# Trial-by-trial changes to a minibinder

The target was a carboxypeptidase regulatory-like domain-containing protein from Planctomycetia.

Target sequence: MLRHVAVASLLLSAVGCGSDVPFEYLRVQGRLTYEDGSVIPASGIRLQFVPVDAQPVDGAYPRPASADVDAQGNFKNVTSYKYGDGLIPGKHKVAIFYANDKDGKLLVPKEFTHAGTTSLVVDTADAPFEMKVPKP

Starting binder: DYEFYEEYERLKYIVDEYGGRLSKKELEELMEQMADVRERMEEEGYDKSYLYQELEFLYSYVEYYLQFQ

Co-folded model of the target and the binder:
């Protein structure tokens, strides 16, 4: 369990008197497809958006965001902290989770399934995003 | 199964509430705990479960935070 319970306890909340979080977010949305524009045939795809050049604010690094991809490949309500709040400004690596068929076969190239290996990068300035991946 | 869910929920709470403020040592300890849960899930045949994928999703948050250490 938590061996360092006292470290992060009560004191941090006093610093952020005017806001619940120290970051400002930009609402964004987009679409994920294969390069030919066809829908990835998986249900429940979830995206992770990992900031590339994050800087700490008030001693905390920004939380990576997530979004659920619908049956048409669209995603809305990109969430960093509070549902639908969006992304901190700037570039984010994008990793794709749950992109599997009913038999567990991966429907995107493996490198896109991890933030450390993905070549998908989006910039909040270019929203709405059009993200395309090759077939596996 | 219920034990794995409780372990995941505890780890998720720590990452969600404290992740951006944790030290390198604390993050490494979290990664070890997550790897232990993942390994035990694999041994029991839970490696295709929704919870296993949720744990992998959570693990990637900790990997992100470690980059700044």
């Amino acid at each position: 369990m938590l061996r360092h319970v006292a470290v992060a306890s009560l004191l941090l909340s006093a610093v952020g008197c005017g806001s619940d979080v120290p970051f400002e977010y930009l609402r964004v949305q987009g679409r994920l497809t294969y390069e030919d524009g066809s829908v990835i045939p998986a249900s429940g795809i979830r995206l992770q958006f990992v900031p590339v050049d994050a800087q700490p604010v008030d001693g905390a690094y920004p939380r990576p965001a997530s979004a659920d991809v619908d049956a048409q490949g669209n995603f809305k309500n990109v969430t960093s902290y509070k549902y639908g709040d969006g992304l901190i400004p700037g570039k984010h690596k994008v990793a794709i989770f749950y992109a599997n068929d009913k038999d567990g076969k991966l429907l995107v190239p493996k490198e896109f399934t991890h933030a450390g290996t993905t070549s998908l990068v989006v910039d909040t300035a270019d929203a709405p995003f059009e993200m395309k991946v090759p077939k596996p | 199964d219920y034990e794995f869910y409780e372990e995941y929920e505890r780890l998720k709470y720590i990452v969600d509430e404290y992740g951006g403020r944790l030290s390198k040592k604390e993050l490494e300890e979290l990664m070890e705990q997550m790897a232990d849960v993942r390994e035990r899930m694999e041994e029991e045949g839970y490696d295709k479960s929704y919870l296993y994928q949720e744990l992998e999703f959570l693990y990637s948050y900790v990997e992100y935070y470690l980059q700044f250490q």

All structures and outcomes here were computed, and none has been checked by experiment.

## Trial 1: Y64R and F68R

On the binder's third helix, Y64 lay against target V50, P51, P62 and P64 and hydrogen-bonded to the P62 backbone, while F68 touched target A54 and Y61. With arginine at both positions, the variant ranked far worse than its parent, the best design so far. No reliable binding arrangement emerged, perhaps because charged side chains suit this largely nonpolar patch poorly.

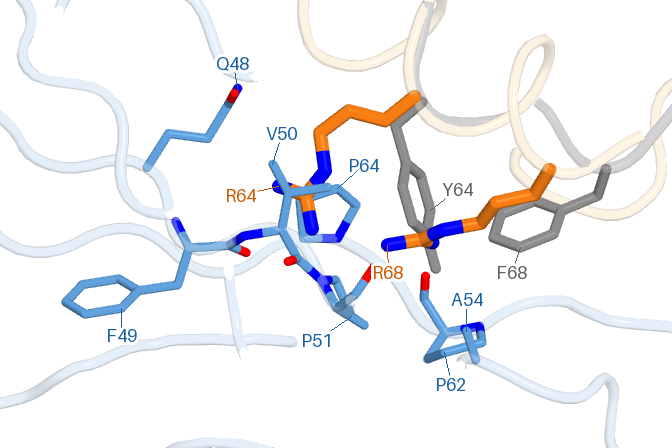
Y64R and F68R on the parent's pose near target V50, P51, A54, P62 and P64, with old side chains gray, new ones orange and target residues blue. Each close-up shows one of several predicted models, with close polar atoms joined by dashes; the discussion ignores those that don't recur across predictions.

## Trial 2: F57M and Y64W

Binder F57, also on helix 3, rested on target R46, S66 and F97. Replacing it with methionine while enlarging Y64 to tryptophan was predicted to be very harmful. The binder's placement became uncertain, so the cause was unclear, though tryptophan may be too bulky among the prolines.

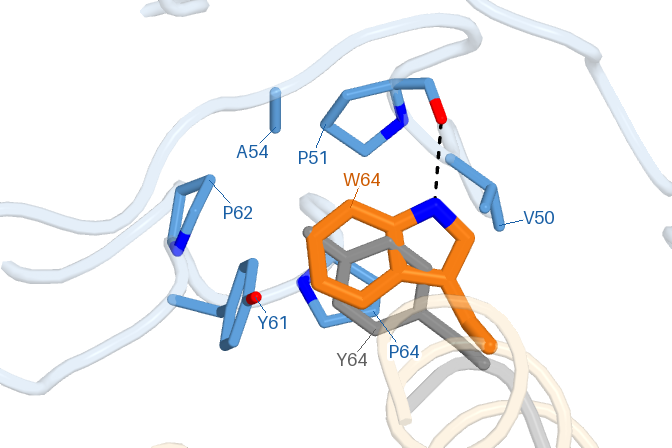
Y64W beside target V50, P51, P62 and P64.

## Trial 3: D16E and Y64F

D16, on the binder's first helix, formed a salt bridge with target R63. It was lengthened, and Y64 lost the hydroxyl available for bonding to target P62. The pair ranked worse. In a shifted pose, F64 kept the packing but not the hydrogen bond, and E16 held R63 by a backbone hydrogen bond instead of the salt bridge. Either loss could have mattered.

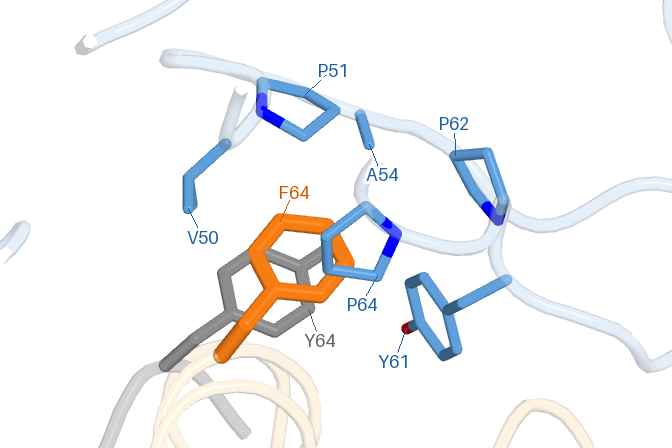
Y64F among target V50, P51, P62 and P64.

## Trial 4: G20V and Y65L

Binder G20, in a loop, shared a backbone-to-backbone hydrogen bond with target Y61, and helix 3's Y65 leaned on target Y61 and P64. Valine and leucine here ranked far worse, with no dependable pose. Glycine allows backbone angles that valine resists, and leucine lacks a flat ring, so both changes were suspects.

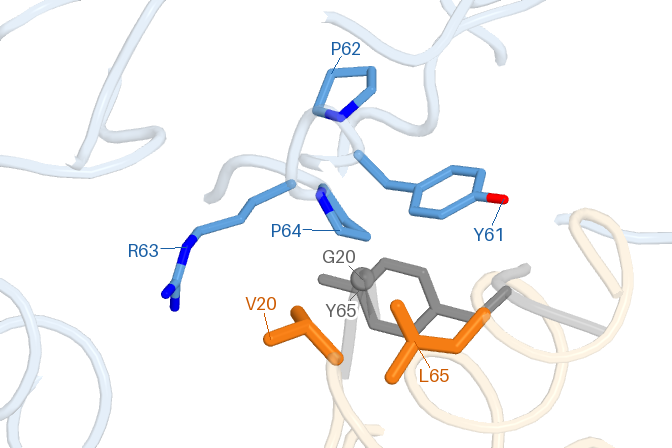
G20V and Y65L near target Y61, P62, R63 and P64.

## Trial 5: Y18E and F68W

Binder Y18, on helix 1, had no lasting target contact, whereas F68 touched target A54 and Y61. The changes were predicted to be harmful. E18 stayed unengaged, but W68 reached target V52 and D53 as well and bonded to Y61 through its backbone. These added contacts did not explain the decline.

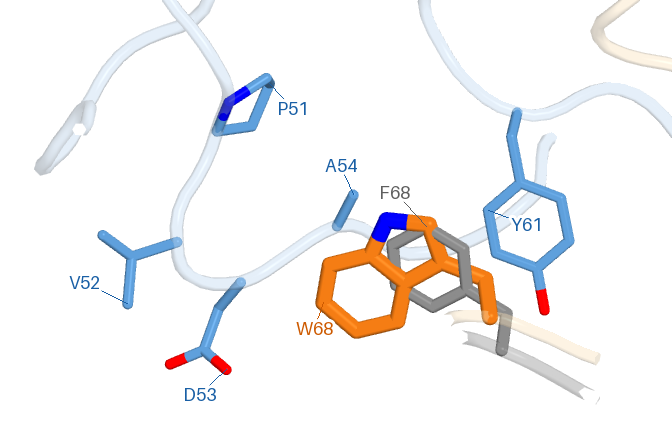
F68W beside target V52, D53, A54 and Y61.

## Trial 6: R10A and E26K

Neither R10 on binder helix 1 nor E26 on helix 2 touched the target consistently. Trimming one and reversing the other's charge was predicted to be harmless but no help. Both replacements stayed off the interface, which probably explains the tolerance.

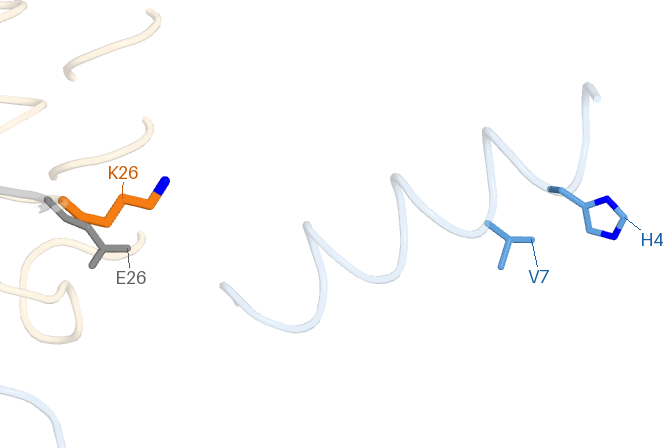
E26K with target H4 and V7.

## Trial 7: R10I and Y18W

Binder R10 and Y18, both without steady contacts, became hydrophobic residues. The ranking hardly moved. The pose shifted and W18 met target V15, outside the main site, to no apparent benefit.

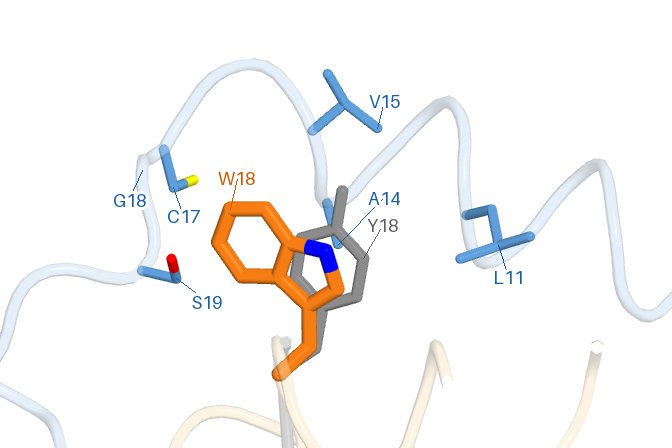
Y18W, with the old binder laid onto the new pose, near target L11, A14 and V15.

## Trial 8: Y18R and S60G

Binder S60, on helix 3, hydrogen-bonded to target Q48. It was cut back to glycine, and the unengaged Y18 became arginine. This variant ranked better and became the parent.

G60 only grazed Q48, and R18 found no regular partner. Elsewhere, binder Q53 gained hydrogen bonds to target N100 and the Y98 backbone, while binder K12 no longer sat near the like-charged target R63. Removing the serine side chain may have let the helix settle differently, though neither change was tested alone.

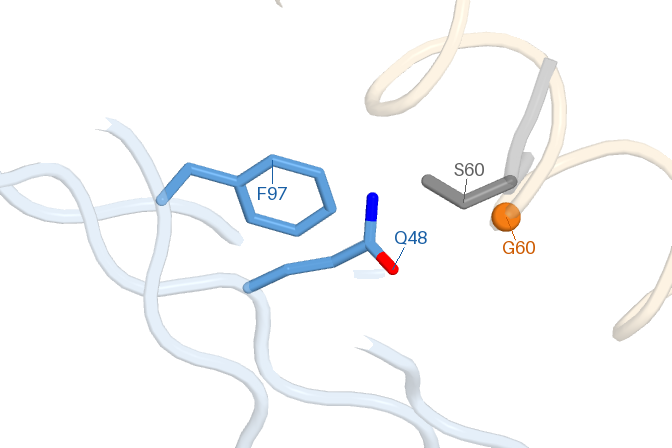
S60G beside target Q48 and F97.

## Trial 9: R21L and E54Y

Binder loop residue R21 bonded to the backbone of target D58 and touched G59 and A60. On helix 3, E54 formed a salt bridge with target R46 and hydrogen bonds with Y98. The substitutions ranked worse. L21 retained only A60, Y54 just brushed Y98, and binder Y50 lost its hold on R46 and Y98. Breaking these polar links was the likely cost.

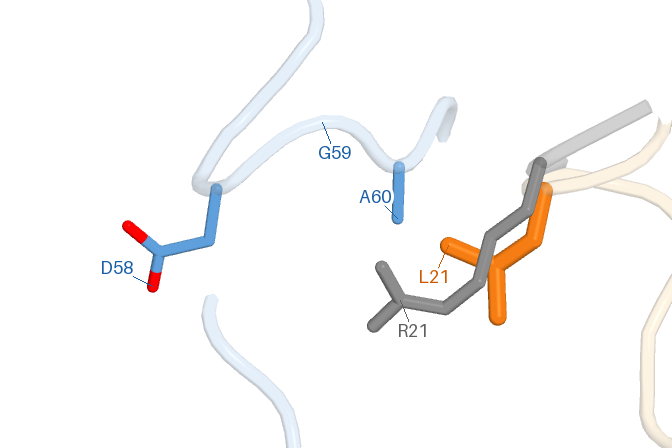
R21L beside target D58, G59 and A60.

## Trial 10: D1N and Q53N

The binder's terminal D1 had no steady contact, while Q53 lay on target Y98 and bonded to its backbone and to N100. Asparagine at both positions was predicted to be helpful, and both were carried forward. N53 kept only the packing, but binder Y50 gained a backbone hydrogen bond to Y98. The shorter side chain may have allowed that, although the contacts gave no clear explanation.

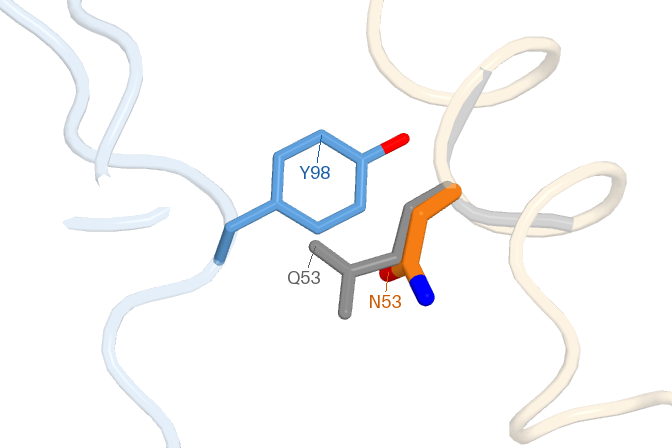
Q53N, with the old binder laid onto the new pose, beside target Y98.

## Trial 11: R10E, A35E and F68A

Binder R10 only skimmed target H4, A35 on helix 2 made no steady contact, and F68 still lay on target A54 and Y61. Together the changes ranked better, giving a new parent.

Neither glutamate engaged the target. As the pose shifted, A68 touched target Y61 and bonded to it through the backbone, and binder Y64 took over the contact with A54. A small residue at 68 plausibly made room for Y64, but the glutamates may also have contributed.

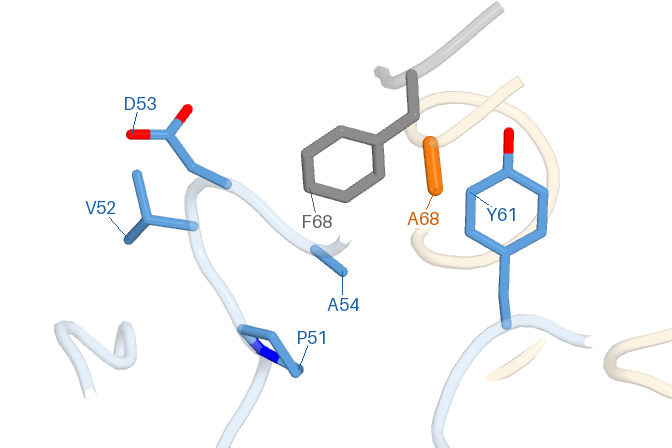
F68A near target P51, A54 and Y61.

## Trial 12: Q33G, E54D and Y65H

Binder Q33, on helix 2, had no stable contact, E54 held target R46 and Y98, and Y65 covered target Y61, R63 and P64. The combination was predicted to be very harmful, and no trustworthy pose remained. Aspartate may fall short of R46, histidine offers less nonpolar surface, and glycine can weaken a helix.

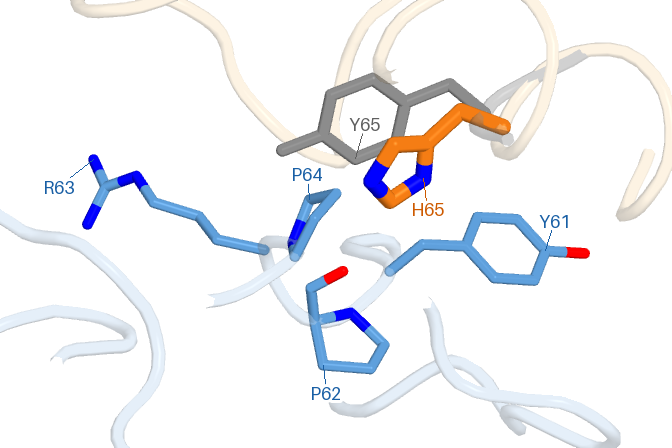
Y65H on the parent's pose near target Y61, R63 and P64.

## Trial 13: R18K, E43K and F57M

Binder R18 and helix 2's E43 lacked steady contacts, while F57 spanned target R46, Q48, S66 and F97. The variant ranked worse. The lysines stayed unengaged, and M57 kept R46, F97 and a backbone bond to Q48 but no longer packed against Q48 or S66. The pose also shifted, pulling binder Y65 off target R63 and P64. A ring probably fills this site better than a flexible chain.

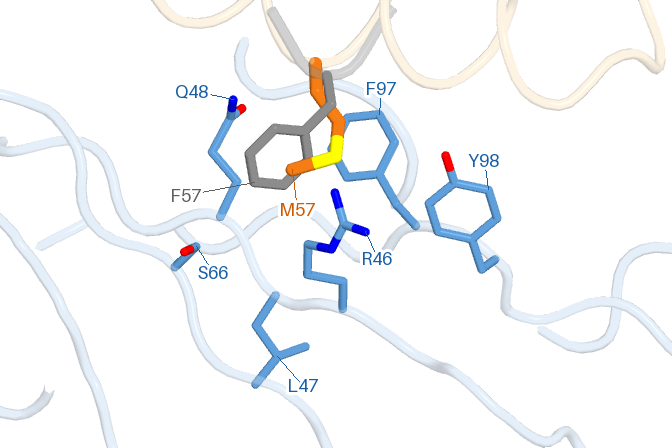
F57M among target R46, Q48, S66 and F97.

## Trial 14: E54M and Y61W

Binder E54 paired with target R46 and Y98, and the binder's own Y61, on helix 3, rested on target Q48 and P64. These changes were predicted to be harmful. W61 traded Q48 for R63, M54 scarcely reached Y98, and binder Y50 lost its hydrogen bonds to R46 and Y98. As with tyrosine at 54, losing the carboxylate seemed to disrupt the surrounding network.

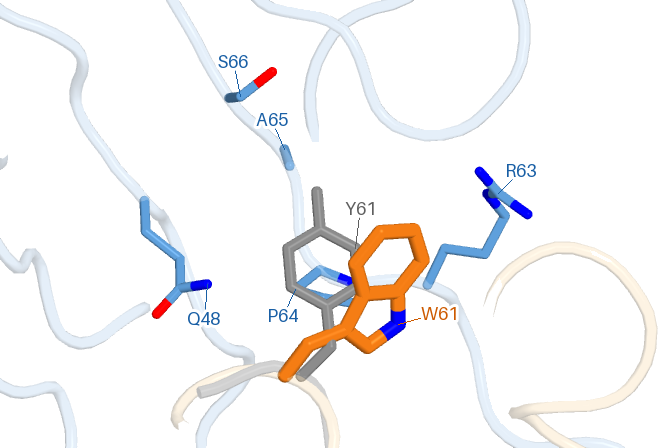
Y61W beside target Q48, R63 and P64.

## Trial 15: E43K and G60N

Binder E43 was off the interface, and G60 had only faint contact with target Q48. Lysine and asparagine here ranked worse. N60 pressed against Q48 and hydrogen-bonded to it, as serine once had. Space may be worth more than that bond, though K43, also present in trial 13, could have been responsible.

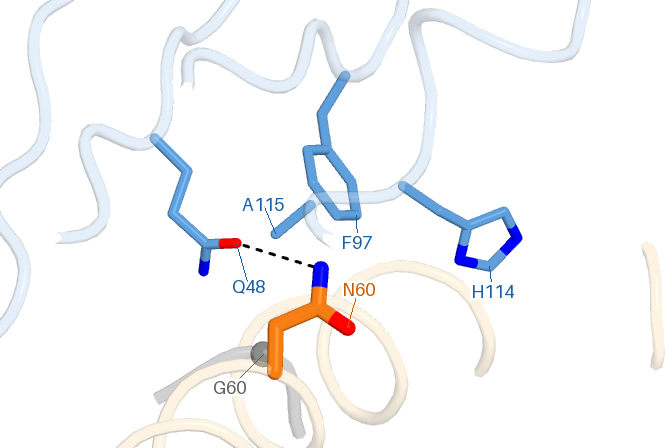
G60N near target Q48, F97 and H114.

## Trial 16: E17N, G20M and Q69L

Binder E17, on helix 1, had no steady partner, G20 bonded to the backbone of target Y61, and the terminal Q69 grazed that same tyrosine. The result ranked far worse. M20 kept the bond and added contacts with target V21, F23, A60 and R63, while L69 lay on Y61. However, binder Y64 stopped packing against A54 and P62, suggesting that the added bulk disturbed the central fit.

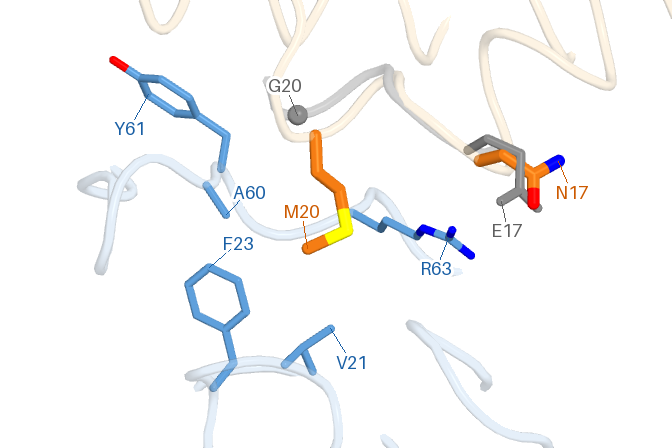
G20M and E17N near target V21, F23, A60, Y61 and R63.

## Trial 17: L11Y and Y64K

Binder L11, on helix 1, had no lasting target contact. Y64 nestled among target V50, P51, A54, P62 and P64, bonded to the P62 backbone. The two changes were predicted to be very harmful, leaving the pose unresolved. Lysine, like arginine, probably could not replace the ring, and Y11 may also have disturbed the binder's fold.

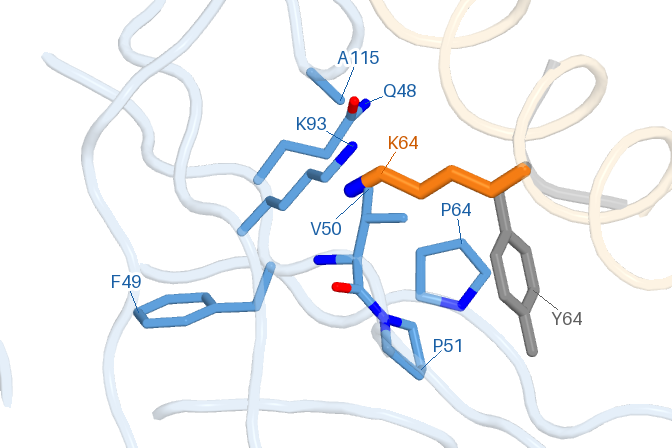
Y64K on the parent's pose near target V50, P51 and P64.

## The final design

The best design came from trial 11 and carried D1N, R10E, Y18R, A35E, Q53N, S60G and F68A. It ranked far better than the start, with a confidently predicted interface.

Final binder: NYEFYEEYEELKYIVDERGGRLSKKELEELMEQMEDVRERMEEEGYDKSYLYNELEFLYGYVEYYLQAQ

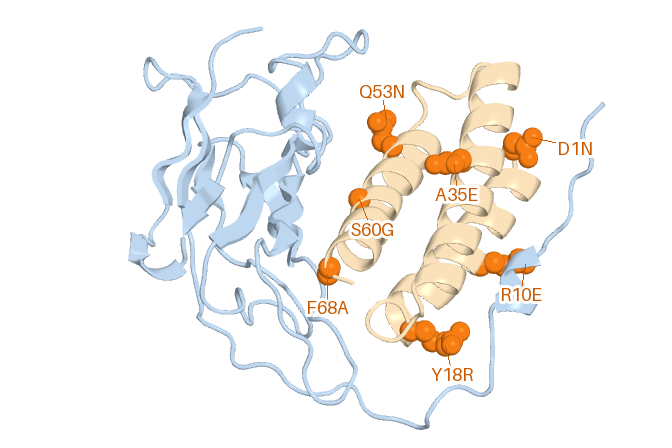
The final complex, with the target pale blue, the binder pale orange and side chains that differ from the start as orange spheres.

## What the predictions favor

Binder helix 3 carried most of the interface. The predictions favor tyrosine at 64, with its ring on the target's proline-rich patch and its hydroxyl available to the P62 backbone. They also favor phenylalanine at 57 against target F97, tyrosines at 61 and 65 around target P64, and glutamate at 54, which with binder Y50 held target R46 and Y98.

Small residues appear to suit binder positions 60 and 68, and asparagine sufficed at 53. Outside this helix, the favored design kept D16 by target R63, G20 against the target Y61 backbone and R21 bonded to the target D58 backbone.

Because changes always came in groups, these preferences are inferences. They argue against charge or extra bulk at 64, any side chain at 20, and shortening or neutralizing E54. Extra contacts alone were a poor guide, since several variants added them and still ranked worse.